Student: A tryptophan sits on a helix in the site on this target, a bacterial NADAR domain-containing protein. The target sequence is: MATLPIPQPQPVPGSSVSLVAFYFPGPSRHHPGERQDAYGRWTPWDEACQAPFLGNFWPCTLTIQPPGKPAGTFQTAEAAFQATKWWDDDAVRHRFEAAKTGDEAYSIKSGLSGADPSYAGFSRPGPHIPPYDEAREGAMWAVLSAKFAAPDFEAGLLATGDAYLLEHNESATRDRYWSDGRDGGGKNRLGLQLMALRATLGGSGVPAGAPALADLAATAETL

The starting minibinder is: SPEEEFLVHLSLFKIMVKSFLDEIENGPAESEEERIEIIKKNLKLLENAIKYFDEYVEEFLKS

Backbone model:
Amino acid sequence: MATLPIPQPQPVPGSSVSLVAFYFPGPSRHHPGERQDAYGRWTPWDEACQAPFLGNFWPCTLTIQPPGKPAGTFQTAEAAFQATKWWDDDAVRHRFEAAKTGDEAYSIKSGLSGADPSYAGFSRPGPHIPPYDEAREGAMWAVLSAKFAAPDFEAGLLATGDAYLLEHNESATRDRYWSDGRDGGGKNRLGLQLMALRATLGGSGVPAGAPALADLAATAETL
Amino acid sequence: SPEEEFLVHLSLFKIMVKSFLDEIENGPAESEEERIEIIKKNLKLLENAIKYFDEYVEEFLKS
Repeated sequence: MATLPIPQPQPVPGSSVSLVAFYFPGPSRHHPGERQDAYGRWTPWDEACQAPFLGNFWPCTLTIQPPGKPAGTFQTAEAAFQATKWWDDDAVRHRFEAAKTGDEAYSIKSGLSGADPSYAGFSRPGPHIPPYDEAREGAMWAVLSAKFAAPDFEAGLLATGDAYLLEHNESATRDRYWSDGRDGGGKNRLGLQLMALRATLGGSGVPAGAPALADLAATAETL
Repeated sequence: SPEEEFLVHLSLFKIMVKSFLDEIENGPAESEEERIEIIKKNLKLLENAIKYFDEYVEEFLKS
């Protein structure tokens, strides 16, 4: 079993808070056949990423089962999360189970763009509070809890110490809910869930006095 | 908005609590010893989740 990279937090100018940026789409996104090292690096972003295992495209095997519904086993957190959107559709869930990479899962999801996600069976804690969708938070929590239940992933998450965890998007115009939107205008909800999970596992949560997301994103940009 | 961010964190906290309580009540165990370990583990996860949320609330109120 390959050892996960040991995170090396970056200093943030003007702050005592350190940063661990994990880049989207990350090292596992690159096409088969391209040269890469043990972490799938083909770009400067891939080489700068000190904790690529935090990203949803990183290879991992995880199983989730909403109460009263079938279990599903997936090869990436991305495949698992996309499947949560249409869990009651056996054919769709099985397609995501068959996806070997985050890119395959993303391609399957793109072909389903006309179907409204239900997240059926995944936790909804109360009345919907616009403009956010609590169902996607519950679905992602289920996925991350399963991924980081594995001892090596748990140890890797805890090894990030008290650093701020930022999903730094390589694209300025995509995924502004889960990532920082590259400029820090995104919500970084994936990073926030990871820091919450780190806290529940006995580590640190979100650092006190964390800089604004724009400053964190700028730091991540300066590789 | 700051209020929307707070409500998202509150929702996540409630999701965490529900998840850990469900494991305590319904987590499958093959022995009494395993059941006790599941309960102890999830009670610790709950304790840590409460501490996390308290810390978040303190930081939110400073903003």

How do they meet?

Tutor: The binder's first helix lays L12, I15 and M16 against that tryptophan, the target's W141, while its second helix runs past the target's A196, T200 and A208. All structures and mutation effects here are computed predictions, not measurements.

Student: Taking the start as our incumbent, the best design so far, is a variant with H9→Q and S11→E predicted to bind more tightly or more loosely?

Tutor: Neither; it is predicted to bind about as well, so the incumbent stays. In the first helix, H9 only grazes the target's R189, whereas Q9 hydrogen-bonds to it. S11 rests against the target's E134; E11 forms a salt bridge with target R124 but brings its negative charge near E134. Gains and costs may cancel.

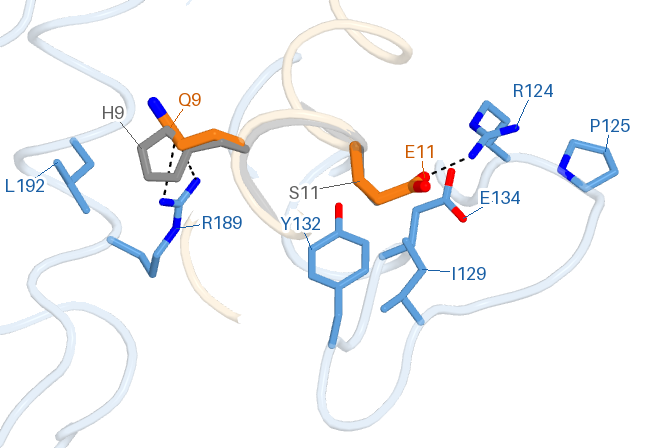
H9→Q and S11→E near target R124, E134 and R189, with old side chains gray, new ones orange and target residues blue. Throughout, dashed lines are the polar contacts of just the one model drawn; the description keeps to bonds found in a majority of the models.

Student: Will N48→D let the binder engage more strongly?

Tutor: No, far less strongly, by prediction. N48, in the second helix, lies against the target's T200 and hydrogen-bonds to its backbone. The variant has no reliable placement. Aspartate lacks asparagine's hydrogen-bond donor and adds a charge, which probably suits this spot poorly.

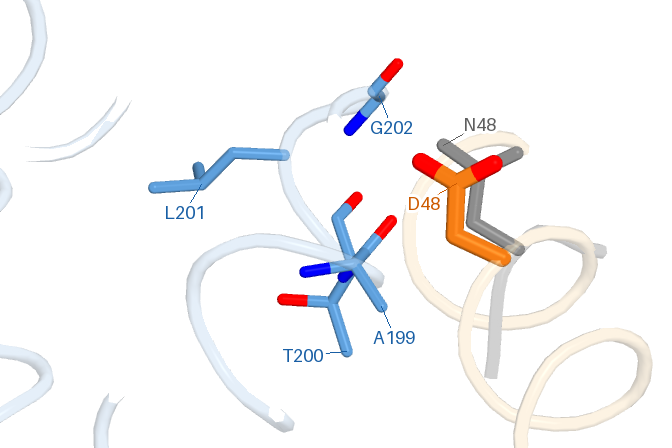
N48→D laid onto the earlier design's pose, beside target A199, T200, L201 and G202.

Student: How does S11→E alone fare against the incumbent?

Tutor: It fares worse in the prediction. Glutamate again pairs with the target's R124 and touches its Y132, but sits against its E134, where serine is uncharged. Repulsion plausibly outweighs the salt bridge.

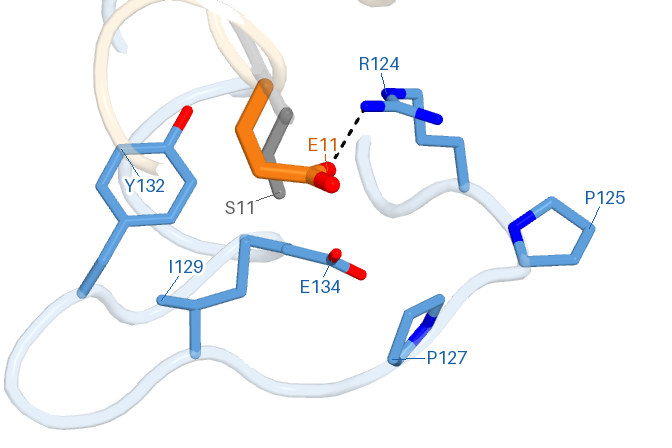
S11→E among target R124, Y132 and E134.

Student: Is the binder expected to bind better with L45→T?

Tutor: No, far worse. L45, in the second helix, nestles against the target's T200 and L201; with threonine, the binder cannot be placed with confidence. Lost nonpolar contact or threonine's poor fit in helices could be responsible, and this step cannot separate them.

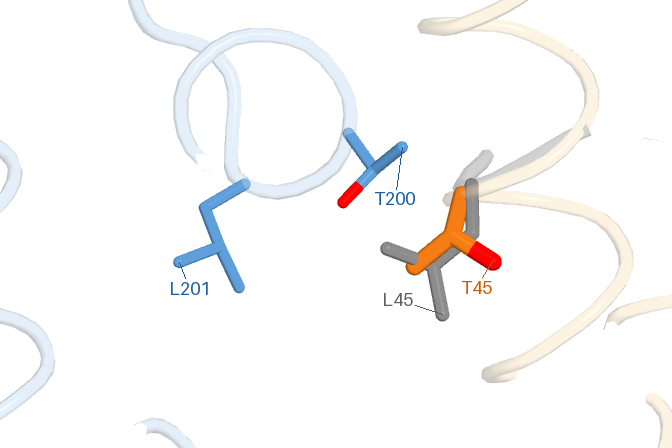
L45→T beside target T200 and L201.

Student: Is predicted binding enhanced by L7→F with S19→V?

Tutor: No, greatly diminished. In the first helix, L7 contacts the target's I129 and Y132, and S19 just brushes its W141. The variant's position is too uncertain for contacts to explain the loss, and neither mutation can be blamed alone.

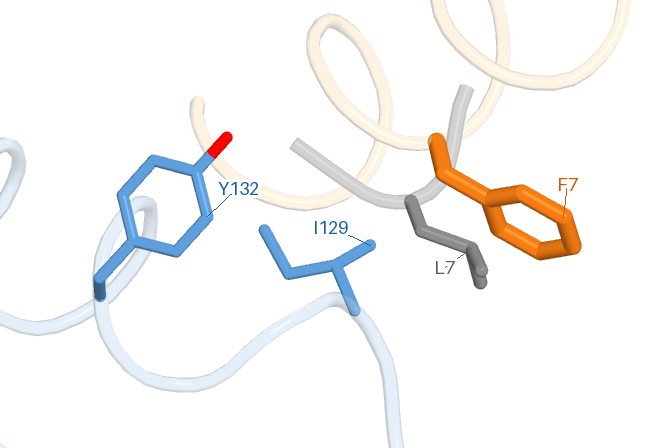
L7→F beside target I129 and Y132.

Student: Does I15→R make modelled binding tighter or looser?

Tutor: Much looser, with no dependable bound arrangement. I15 fits against the target's E137, G138 and W141. Arginine might seem a partner for that glutamate, but the surface formed by glycine and tryptophan probably prefers a compact nonpolar side chain.

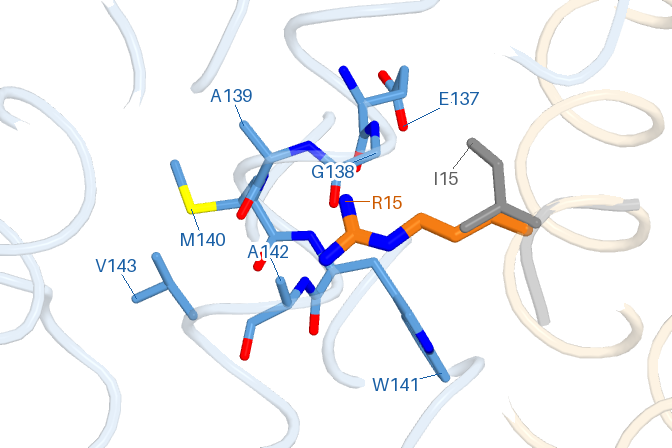
I15→R laid onto the earlier design's pose, near target E137, G138 and W141.

Student: Will E4→W let the binder engage more strongly?

Tutor: No, about as strongly, as computed. Near the start of the first helix, E4 touches the target's P131, while W4 leans on its Y132. Trading one loop contact for another seems to add little, and the start remains the incumbent.

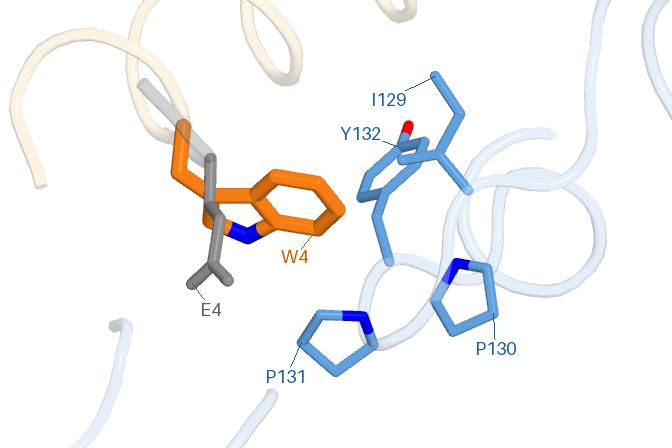
E4→W near target P131 and Y132.

Student: How does H9→Q fare on its own?

Tutor: It fares better in the prediction and becomes the incumbent. Glutamine turns histidine's glancing contact with the target's R189 into a hydrogen bond, although binder L7 loses touch with target I129. An amide oxygen is a good acceptor for arginine, which likely explains the gain. S11→E apparently masks that benefit in the first step.

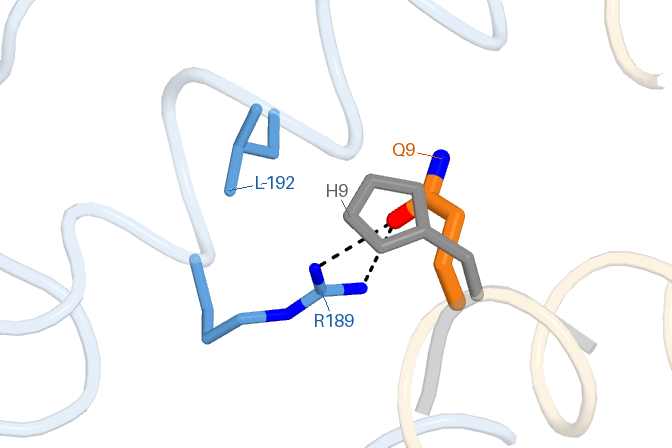
H9→Q beside target R189 and L192.

Student: Does the binder bind better with L45→N and Y56→K?

Tutor: Yes, it is predicted to bind better, and both are carried forward. In the second helix, Y56 has no lasting target contact, whereas K56 lies along the target's V206 and hydrogen-bonds to its backbone. Binder Y52 gains a bond to that backbone too, and several first-helix contacts shift. Meanwhile, N45 only skims the target's T200, which leucine rests against.

The new bonds may drive the gain, but neither mutation is isolated. Leucine is evidently dispensable at 45 in this setting, so lost contact alone may not explain the threonine result.

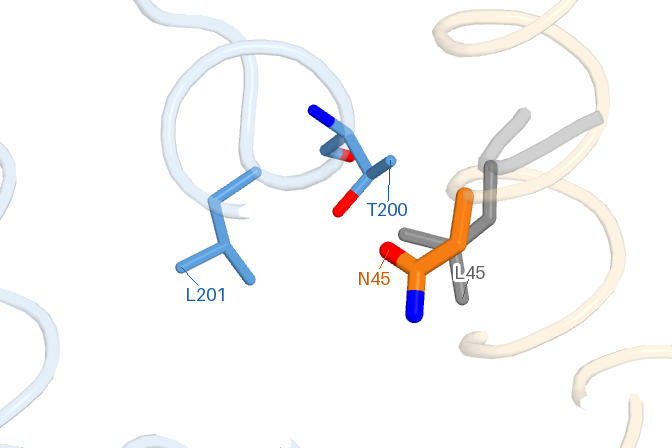
L45→N beside target T200 and L201.

Student: Is binding enhanced by E4→P with E59→K?

Tutor: No, predicted binding is sharply diminished, and the variant finds no convincing placement. In the incumbent, E4 has no stable target contact, and E59, late in the second helix, touches the target's A208. Proline might disturb the first helix, or the charge reversal might unsettle the second; the cause is unresolved.

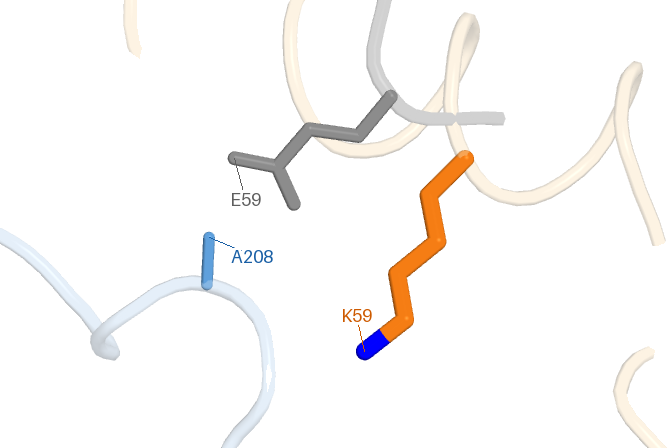
E59→K beside target A208.

Student: On this incumbent, is S11→E expected to tighten or loosen binding?

Tutor: Neither; the prediction is about level, so serine stays. S11 now rests on the target's Y132. E11 bridges to target R124 but again approaches E134, and binder K14 comes close to the similarly charged R124. These repulsions may offset the attraction.

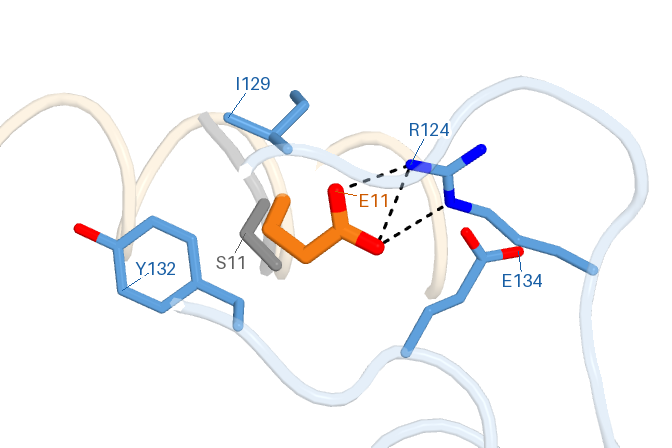
S11→E among target R124, I129, Y132 and E134.

Student: Will P2→K let the binder engage more strongly?

Tutor: No, about as strongly in the model, and it is not kept. Neither side chain makes a persistent target contact from the tip of the first helix. Binder D22 loses its contact with target P67, at no evident cost.

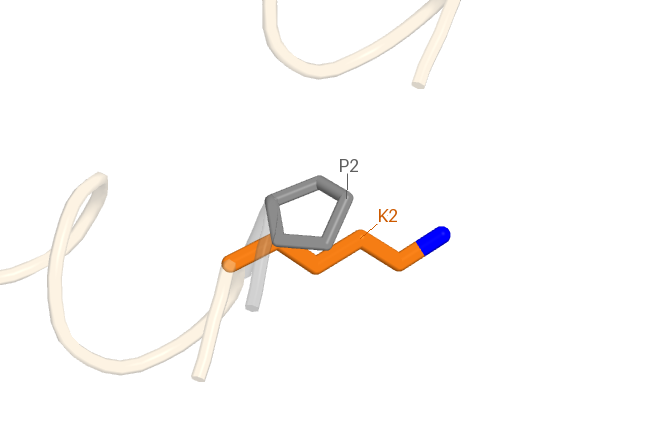
P2→K, with no target residue close enough to be drawn.

Student: How does D22→I with K41→Y fare?

Tutor: About equally, by prediction, so the incumbent holds. D22 touches the target's P67, and I22 also reaches its S123 and R124. Binder position 41 swaps a faint contact with target A149 for one with L201. Other contacts come and go along the first helix, with no clear net benefit.

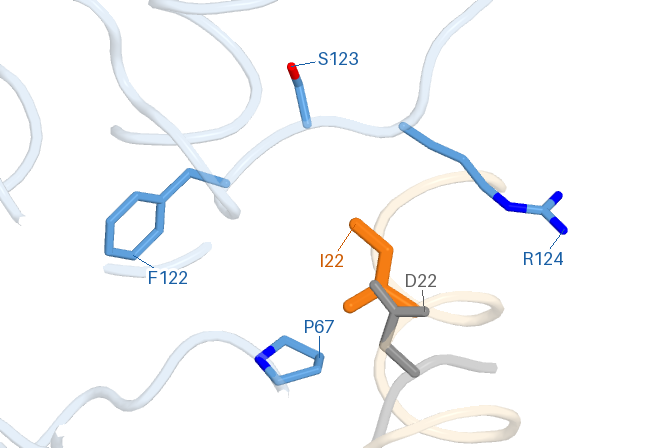
D22→I near target P67, S123 and R124.

Student: Does the binder bind better with S19→Y?

Tutor: Yes, predicted binding is better, and this becomes the incumbent. Serine scarcely reaches the target's W141, whereas tyrosine lies against its W141, A142 and S145. The aromatic ring probably covers helix surface that serine leaves open. Binder K14 also gains a salt bridge with target E134, which may contribute.

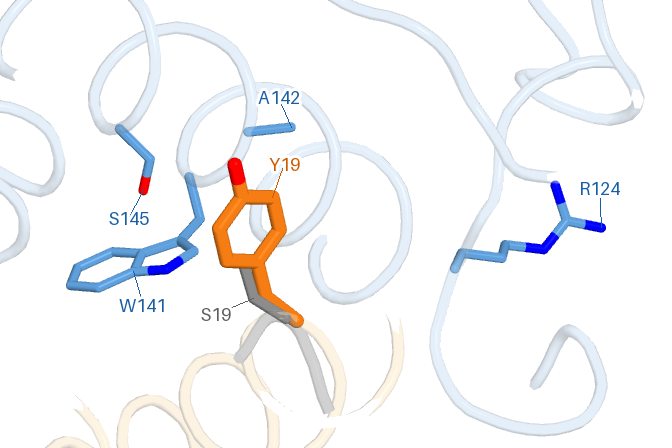
S19→Y beside target W141, A142 and S145.

Student: With Y19 in place, is binding enhanced by S11→E?

Tutor: No, computed binding is essentially unaltered, and the mutation is dropped. S11 lightly touches the target's E134, while E11 holds no consistent contact. Binder K14 loses its salt bridge with E134 and binder M16 gains contact with target A196, so that bridge seems not to be essential.

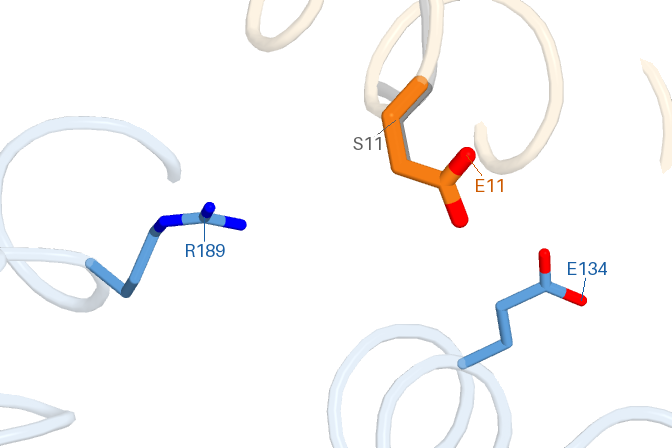
S11→E near target E134 and R189.

Student: Which design is best overall?

Tutor: The one carrying H9→Q, S19→Y, L45→N and Y56→K. It is predicted to bind far better than the start, with a confidently modelled interface. Its sequence is: SPEEEFLVQLSLFKIMVKYFLDEIENGPAESEEERIEIIKKNLKNLENAIKYFDEKVEEFLKS

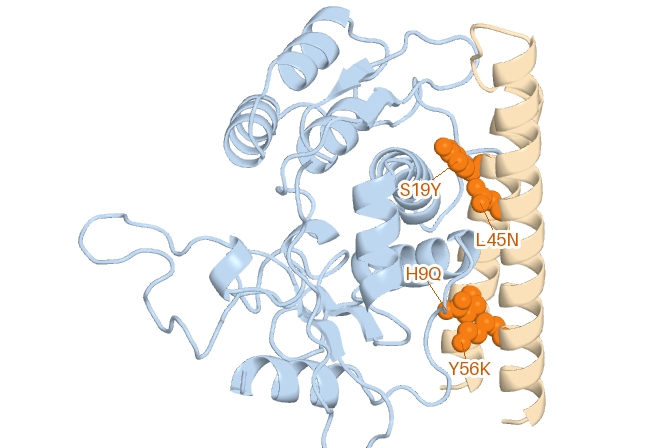
The whole final complex, with the target pale blue, the binder pale orange and side chains that differ from the start as orange spheres.

Student: So what does this target want from a binder?

Tutor: The predictions favor nonpolar and aromatic side chains around the target's W141: binder I15, M16, Y19 and F20, with L12 alongside on target L192 and Q193. From the second helix, they favor hydrogen-bond donors that reach the target's backbone: N48 to target T200, and Y52 and K56 to target V206. Glutamine is preferred to histidine at binder position 9, although its bond to target R189 is not among the final design's main contacts.

They disfavor arginine at binder position 15, aspartate at 48 and threonine at 45, as well as the pairs L7→F with S19→V and E4→P with E59→K. At position 11 they favor keeping the small, neutral serine: glutamate brings no gain, probably because reaching the target's R124 also means approaching its E134.